Nanobody design against a Sinomicrobium response regulator receiver domain

The target is a response regulator receiver domain-containing protein from Sinomicrobium, and the sequence used may be just one domain of it. The binder is a 122-residue nanobody (VHH).

Target sequence: MSLKVLVIEDDVVFCRLLTKYLNNNQILTKDAQSAAQAREILAAEQFDFIITDYKLPDQDGLSVLEGIKDGPNKNAKTLLMSRFKEDDMVSRARELGVLDFVQKPIKPNELLVLLEKLK

Starting nanobody: DVQLVESGGGSVQAGGSLRLSCAASGRNASVYVAAWFRQAPGKEREFVVAILVSEGPTSYADSVKGRFTISVDNAKDTVYLQMNSLKPEDTAVYYCAAYVPNDDGQYYEVYWGLGTQVTVSS

Predicted structure:
């Protein structure tokens, strides 16, 4: 079975390239470039993984993950992308059940390996 | 620092073709991602295409897919944008961008060119 993944990243270049890479490797991947866009997608579709940047233009990525518990994505595996680990971020991520942290800059081949391991 | 110089812009009739070049110069830096953006008068700068230089996946904006092709000549540190079947709505200043990792690889610096004008007449 192929994985279905949502990537939440505000930099359009990285977001589109990462999404294209994963789709080319038979991981069905959709993208969102803001928390608002992500919430619309997550209300309508179910994903195996949600991979979000911590910093988004409208809200942080953990706020998106707070909102999934009452919807079709309550059991999705979640990953947080960040340049730095800060105590507050780590604490919130643990409370929300974030499975792993992905340090930016993301290498798409390394993300692919991680997804295969965690599936 | 990396400097980016676009060239190849000009005026063309609708249906015509142009090839833009973006030459990188400066310090020996490995470009990770190259991209083209464009900005029409009175509009925000918009994404056109990006390429992951070493691994090759490309992503195109829907409005240019099938008409534009990005390519890379690593020997010349140059990125090209072949633009075919041009439309008046493609009229814009085209900017190249390069994402270059910093010394320890923890983030990318983004460098922009000064832009090259493309004008498509109906």
């Amino acid at each position: 079975m192929s994985l279905k993944v949502l990537v939440i990243e505000d930099d359009v270049v990285f977001c589109r390239l990462l999404t294209k890479y994963l789709n080319n490797n038979q991981i069905l991947t959709k993208d969102a470039q803001s928390a608002a866009q992500a919430r619309e997608i997550l209300a309508a579709e179910q994903f195996d993984f949600i991979i979000t940047d911590y910093k988004l233009p409208d809200q942080d990525g953990l706020s998106v993950l707070e909102g999934i518990k009452d919807g079709p994505n309550k059991n999705a595996k979640t990953l947080l992308m960040s340049r730095f680990k800060e105590d507050d971020m780590v604490s919130r991520a643990r409370e929300l059940g974030v499975l792993d942290f992905v340090q930016k800059p993301i290498k798409p081949n390394e993300l692919l390996v991680l997804l295969e391991k965690l599936k | 620092d990396v400097q980016l110089v676009e060239s190849g812009g000009g005026s063309v009739q609708a249906g015509g073709s142009l090839r833009l070049s973006c030459a990188a110069s400066g310090r020996n830096a490995s470009v990770y991602v190259a991209a083209w953006f464009r900005q029409a008068p009175g509009k925000e700068r918009e994404f056109v295409v990006a390429i992951l230089v070493s691994e090759g996946p490309t992503s195109y904006a829907d409005s240019v897919k099938g008409r534009f092709t990005i390519s890379v000549d690593n020997a010349k540190d140059t990125v090209y944008l072949q633009m075919n079947s041009l439309k008046p709505e493609d009229t814009a200043v085209y900017y190249c961008a390069a994402y270059v990792p910093n010394d320890d690889g923890q983030y990318y610096e983004v460098y922009w060119g000064l832009g090259t004008q493309v004008t498509v007449s109906s």

The site spans target helix residues V12, V13, F14, R16, L17, K20, Y21, P108 and N109, along with loop residues D11, R83 and K104 to K107. Numbering is sequential along each chain and follows no antibody scheme. All structures and binding effects are computed predictions, not measurements. Each variant carries edits to the nanobody and is compared with the template, the best design up to that point.

1. Y108→R, in CDR3, is predicted to be deleterious. The tyrosine lies against target F14 and P105, whereas the arginine variant cannot be placed reliably on the target. Trading a ring for a flexible, charged chain plausibly suits this nonpolar patch poorly, though the uncertain structure cannot confirm it. The starting design remains the template.

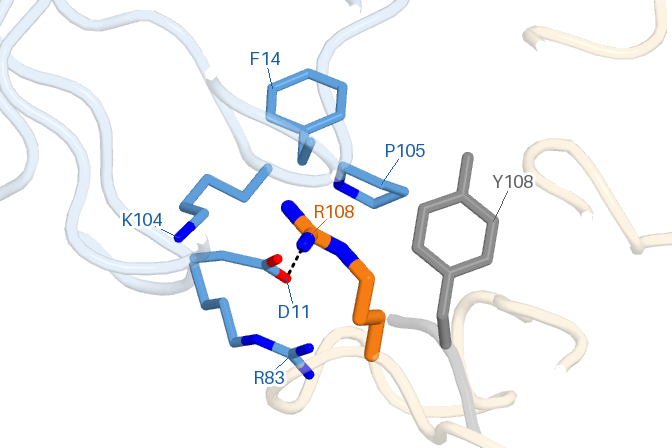
Y108→R near target F14, R83 and P105, with the old side chain gray, the new one orange and target residues blue. Each close-up shows one of several predicted models, with close polar atoms joined by dashes; the discussion ignores those that don't recur across predictions.

2. With P57→V, in CDR2, the modelled interaction gets stronger. Proline only grazes target L17, K20, Y21 and N24, while valine settles against K20 and Y21. Its branched side chain probably fits the lysine's aliphatic stem and the tyrosine ring better. The gain comes even though binder V33 loses target V13 and binder Y99 and Y108 lose target F14. V57 enters the template.

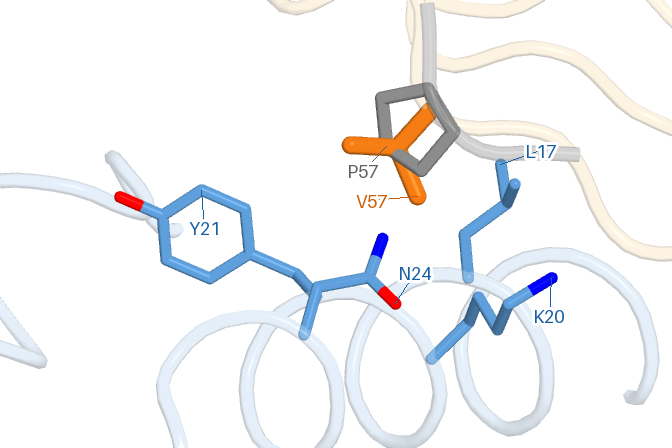
P57→V with target L17, K20, Y21 and N24.

3. Y32→H/L52→P underperforms in silico by a wide margin. In CDR1, the tyrosine's hydrogen bond to the backbone of target I106 disappears, and histidine finds no lasting partner. In CDR2, proline keeps target L17 but loses P108. Binder A50 replaces A35 against target V13, and binder T58 loses its backbone hydrogen bond to target K20. Shorter side chains or a distorted CDR2 could be responsible, but the edits cannot be separated. Neither is kept.

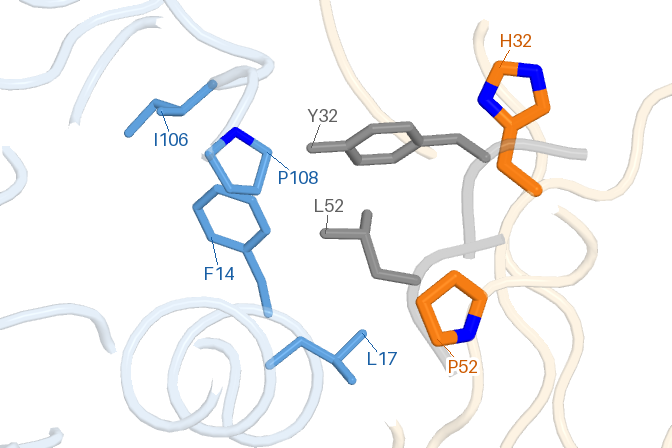
Y32→H/L52→P with target F14, L17, I106 and P108.

4. Y32→W/P101→L is predicted to be beneficial. Tryptophan gives up the hydrogen bond to target I106 and instead covers target F14, P105 and I106. In CDR3, leucine reaches target P105, where proline had no stable contact. Binder Y99 and Y108 also regain target F14. Broader nonpolar coverage seems to outweigh the lost bond, with credit going to the pair. Both edits join the template.

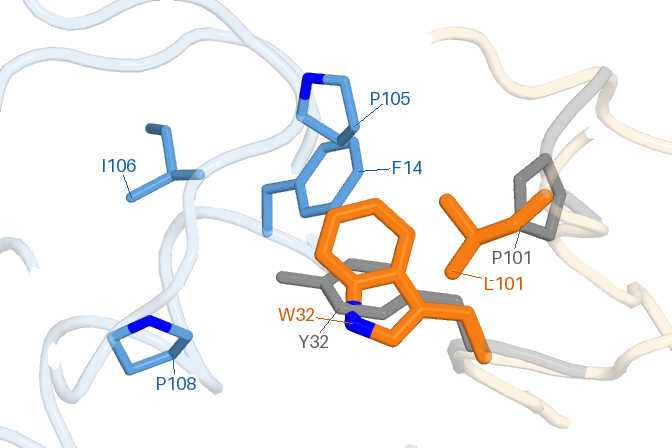
Y32→W/P101→L with target F14, P105, I106 and P108.

5. V33→P/T58→V leaves the modelled interaction about as strong as before. In CDR1, proline touches target L17 just as valine does. In CDR2, the backbone hydrogen bond from position 58 to target K20 fades to a slight contact, and binder W32 slips off target P105. These losses appear tolerable, but the template stays as it is.

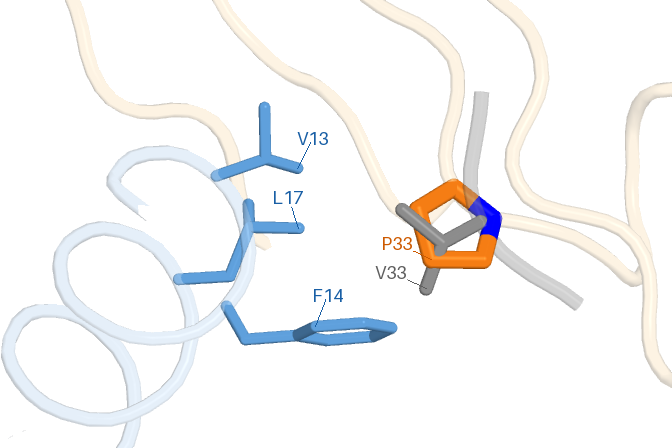
V33→P with target V13, F14 and L17.

6. G105→E/Y107→F, both in CDR3, is predicted to be neutral. Glutamate forms a salt bridge with target K107 in place of glycine's backbone hydrogen bond, and the ring at binder 107 moves from target R83 to F84. Each edit exchanges one interaction for another, which may explain the even result. Neither is carried forward.

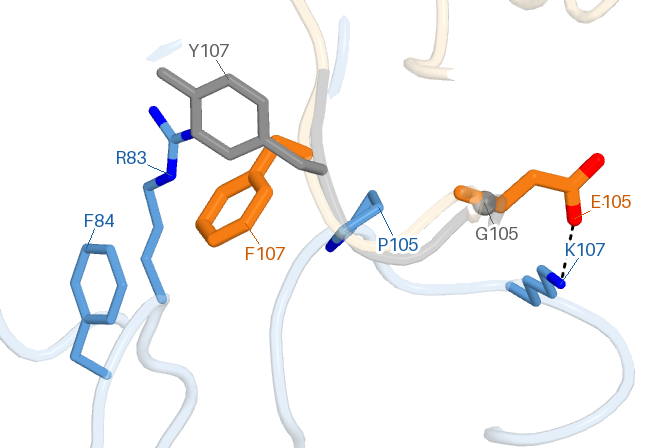
G105→E/Y107→F with target R83, F84, P105 and K107.

7. Y99→N, in CDR3, makes the modelled interaction much weaker. Tyrosine hydrogen-bonds to target D11 and rests against D11, V13 and F14, while asparagine scarcely reaches D11. The losses spread: binder F47, S59 and Y108 lose side-chain packing with target V12, R16 and F14, respectively. This single edit suggests that a polar group is insufficient without the ring's reach and bulk. Y99 stays.

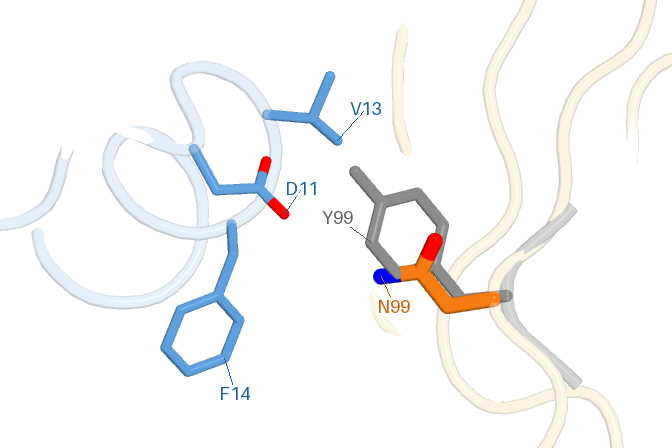
Y99→N with target D11, V13 and F14.

8. For Q106→R, in CDR3, the predicted effect is neutral. Both side chains merely brush target K104 and P105, so the added charge apparently has little to act on. The template keeps glutamine.

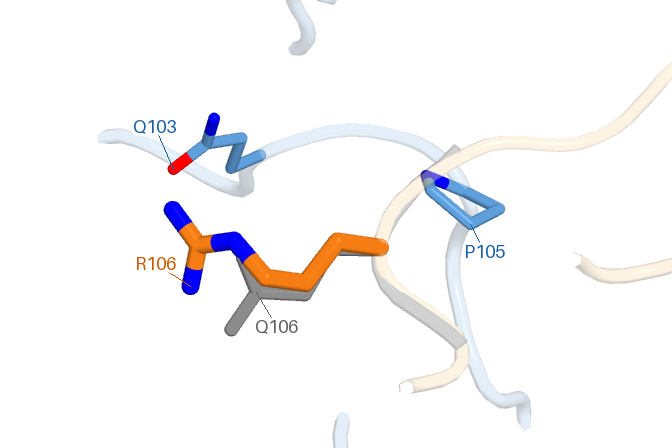
Q106→R with target Q103 and P105.

9. W32→F performs about as well as the template in silico. Phenylalanine loses target I106 but holds F14 and P105, suggesting that a smaller nonpolar ring supplies the useful part of this contact. W32 is retained.

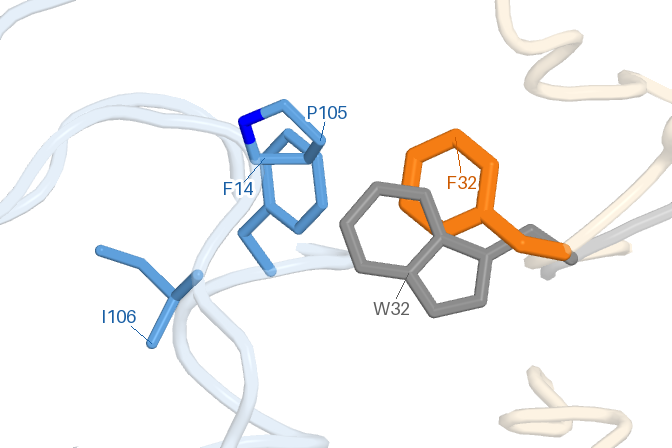
W32→F with target F14, P105 and I106.

10. S59→N/Y108→V is predicted to be strongly deleterious. In CDR2, serine contacts and hydrogen-bonds to target R16, whereas asparagine bonds to target D11. Binder Y108 lies against target F14, R83 and P105 and makes a backbone hydrogen bond with R83, but valine ends up at target Y21 and P108. Binder L52 also loses target L17, and binder Y60 its backbone bond to target R16. Such different partners imply that the nanobody has shifted as a whole, though either edit could be the cause. Both are dropped.

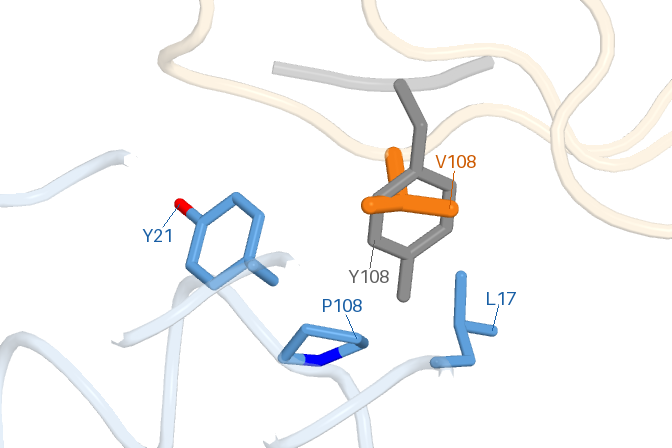
Y108→V with target L17, Y21 and P108, the old binder laid onto the new pose.

11. Y107→Q brings no clear change in predicted binding. The tyrosine's contact with target R83 is lost, and glutamine only skims target P105. Together with variant 6, this suggests that the contact between binder 107 and target R83 contributes little. The template is unchanged.

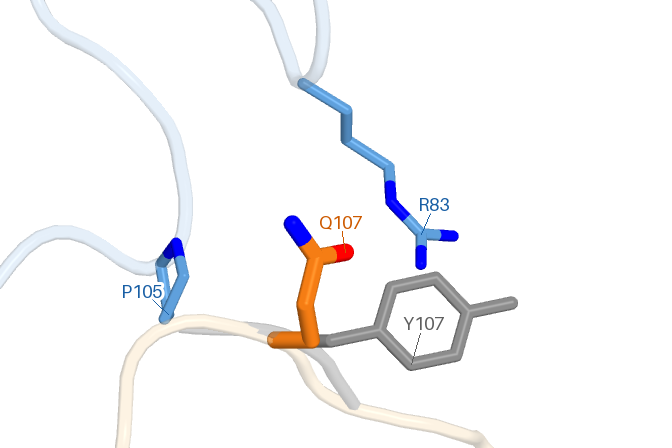
Y107→Q with target R83 and P105.

12. V33→I/E55→L/G105→D outperforms the template in silico. Isoleucine keeps target L17. In CDR2, leucine retains glutamate's contact with target Y21 and adds P108, putting a nonpolar side chain against two rings. Aspartate replaces glycine's backbone hydrogen bond to target K107 with a salt bridge, while binder Y99 and Y108 lose target F14. The added nonpolar contact and charge pairing may both help, but no edit is isolated, and a similar bridge accompanies a neutral result in variant 6. All three enter the template.

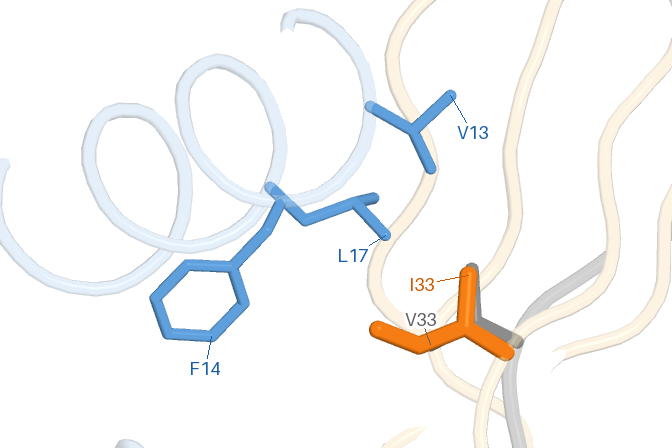
V33→I with target V13, F14 and L17.

13. L52→W is predicted to be neutral. Tryptophan keeps leucine's contacts with target L17 and P108 and extends to F14 and L18. There seems to be room for a large ring, but the contacts do not explain why it brings no gain. L52 stays.

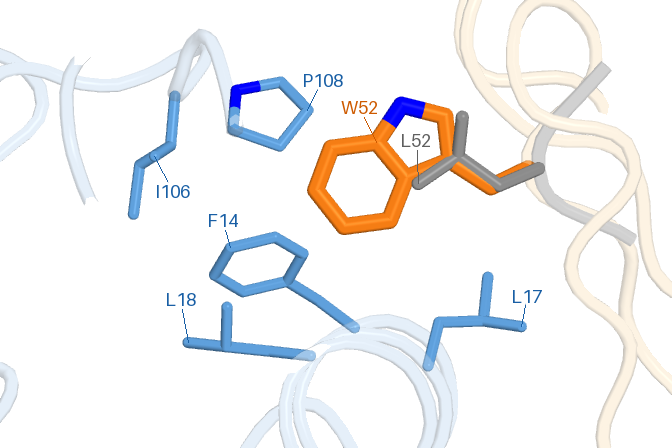
L52→W with target F14, L17, L18, I106 and P108.

14. Under I33→V/L101→Y/Y108→E, the modelled interaction gets weaker. Binder positions 33 and 101 keep target L17 and P105, respectively. Glutamate at 108 still touches target P105 but loses both the packing and the backbone hydrogen bond with target R83, despite its complementary charge. Binder W32 moves from target P105 to K107. Losing the Y108 ring is a plausible cause, consistent with variants 1 and 10, although the other edits may contribute. None is kept.

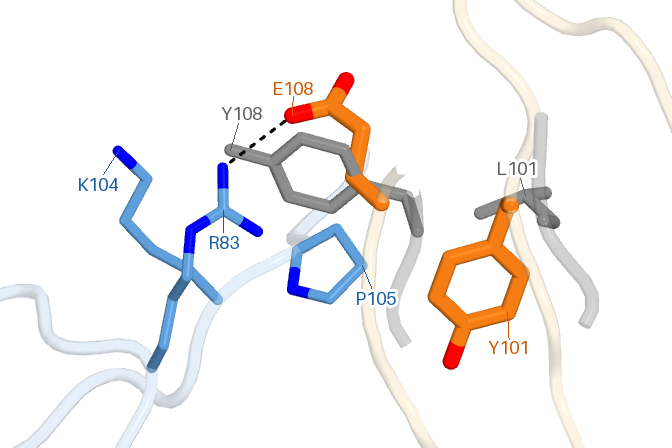
L101→Y/Y108→E with target R83, K104 and P105.

15. L52→F/Y99→V falls far below the template in silico. In the template, binder L52 meets target L17 and P108, and binder Y99 meets target V13 and hydrogen-bonds to D11. The variant has no trustworthy bound structure, so its contacts are unknown. Since position 52 tolerates tryptophan and Y99→N is costly by itself, Y99→V is the likelier cause. The template stands.

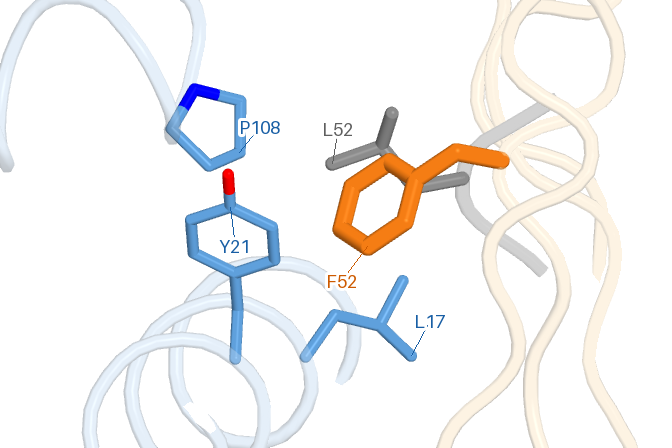
L52→F with target L17, Y21 and P108.

16. For W32→F/A50→S/Y99→M, the prediction is strongly deleterious. The original residues contact target F14, P105 and I106 (W32), L17 (A50, in CDR2), and D11 and V13 (Y99), but the variant's placement is too uncertain to assign new partners. W32→F is neutral on an earlier template, so suspicion falls on the other edits. Methionine lacks the ring and hydroxyl that engage target D11, and serine puts a polar group beside target L17. The edits are discarded.

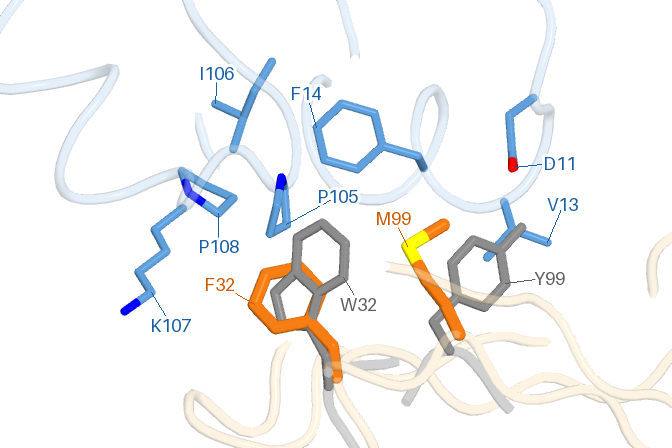
W32→F/Y99→M with target D11, V13, F14 and P105 to P108, the variant laid onto the earlier design's pose.

The best design overall is variant 12, which carries Y32→W/V33→I/E55→L/P57→V/P101→L/G105→D relative to the start. It far outperforms the starting nanobody in silico, and its interface is modelled with confidence.

Final nanobody: DVQLVESGGGSVQAGGSLRLSCAASGRNASVWIAAWFRQAPGKEREFVVAILVSLGVTSYADSVKGRFTISVDNAKDTVYLQMNSLKPEDTAVYYCAAYVLNDDDQYYEVYWGLGTQVTVSS

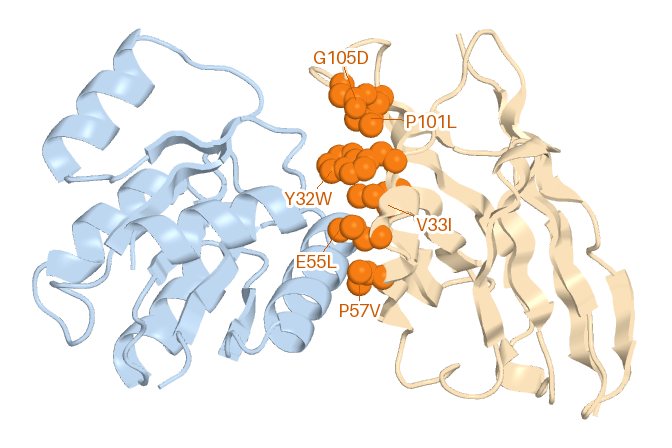
The final complex, with the target pale blue, the binder pale orange and side chains that differ from the start as orange spheres.

The predictions favor broad nonpolar coverage of this target, supported by well-placed polar contacts. On the binder, they favor tyrosine at 99, against target D11 and V13, and at 108, against target R83 and P105. They also favor a nonpolar aromatic at 32, over target F14 and P105, with leucine at 101 alongside. Aliphatic side chains at binder 33, 52, 55 and 57 suit the surface formed by target L17, K20, Y21 and P108, with direct evidence for V57. Binder framework F37 and F47 cover target V12 and V13, while binder S59 and Y60 hydrogen-bond to target R16, though none of these is tested alone. An acid at binder 105 can pair with target K107, but its separate benefit is unproven. Binder 106 and 107 tolerate the substitutions tried.

The predictions weigh most clearly against replacing binder Y99 or Y108, since every variant that does so underperforms. They also argue for caution with Y32→H/L52→P, and with S59→N and A50→S, which appear only in combinations predicted to be much weaker.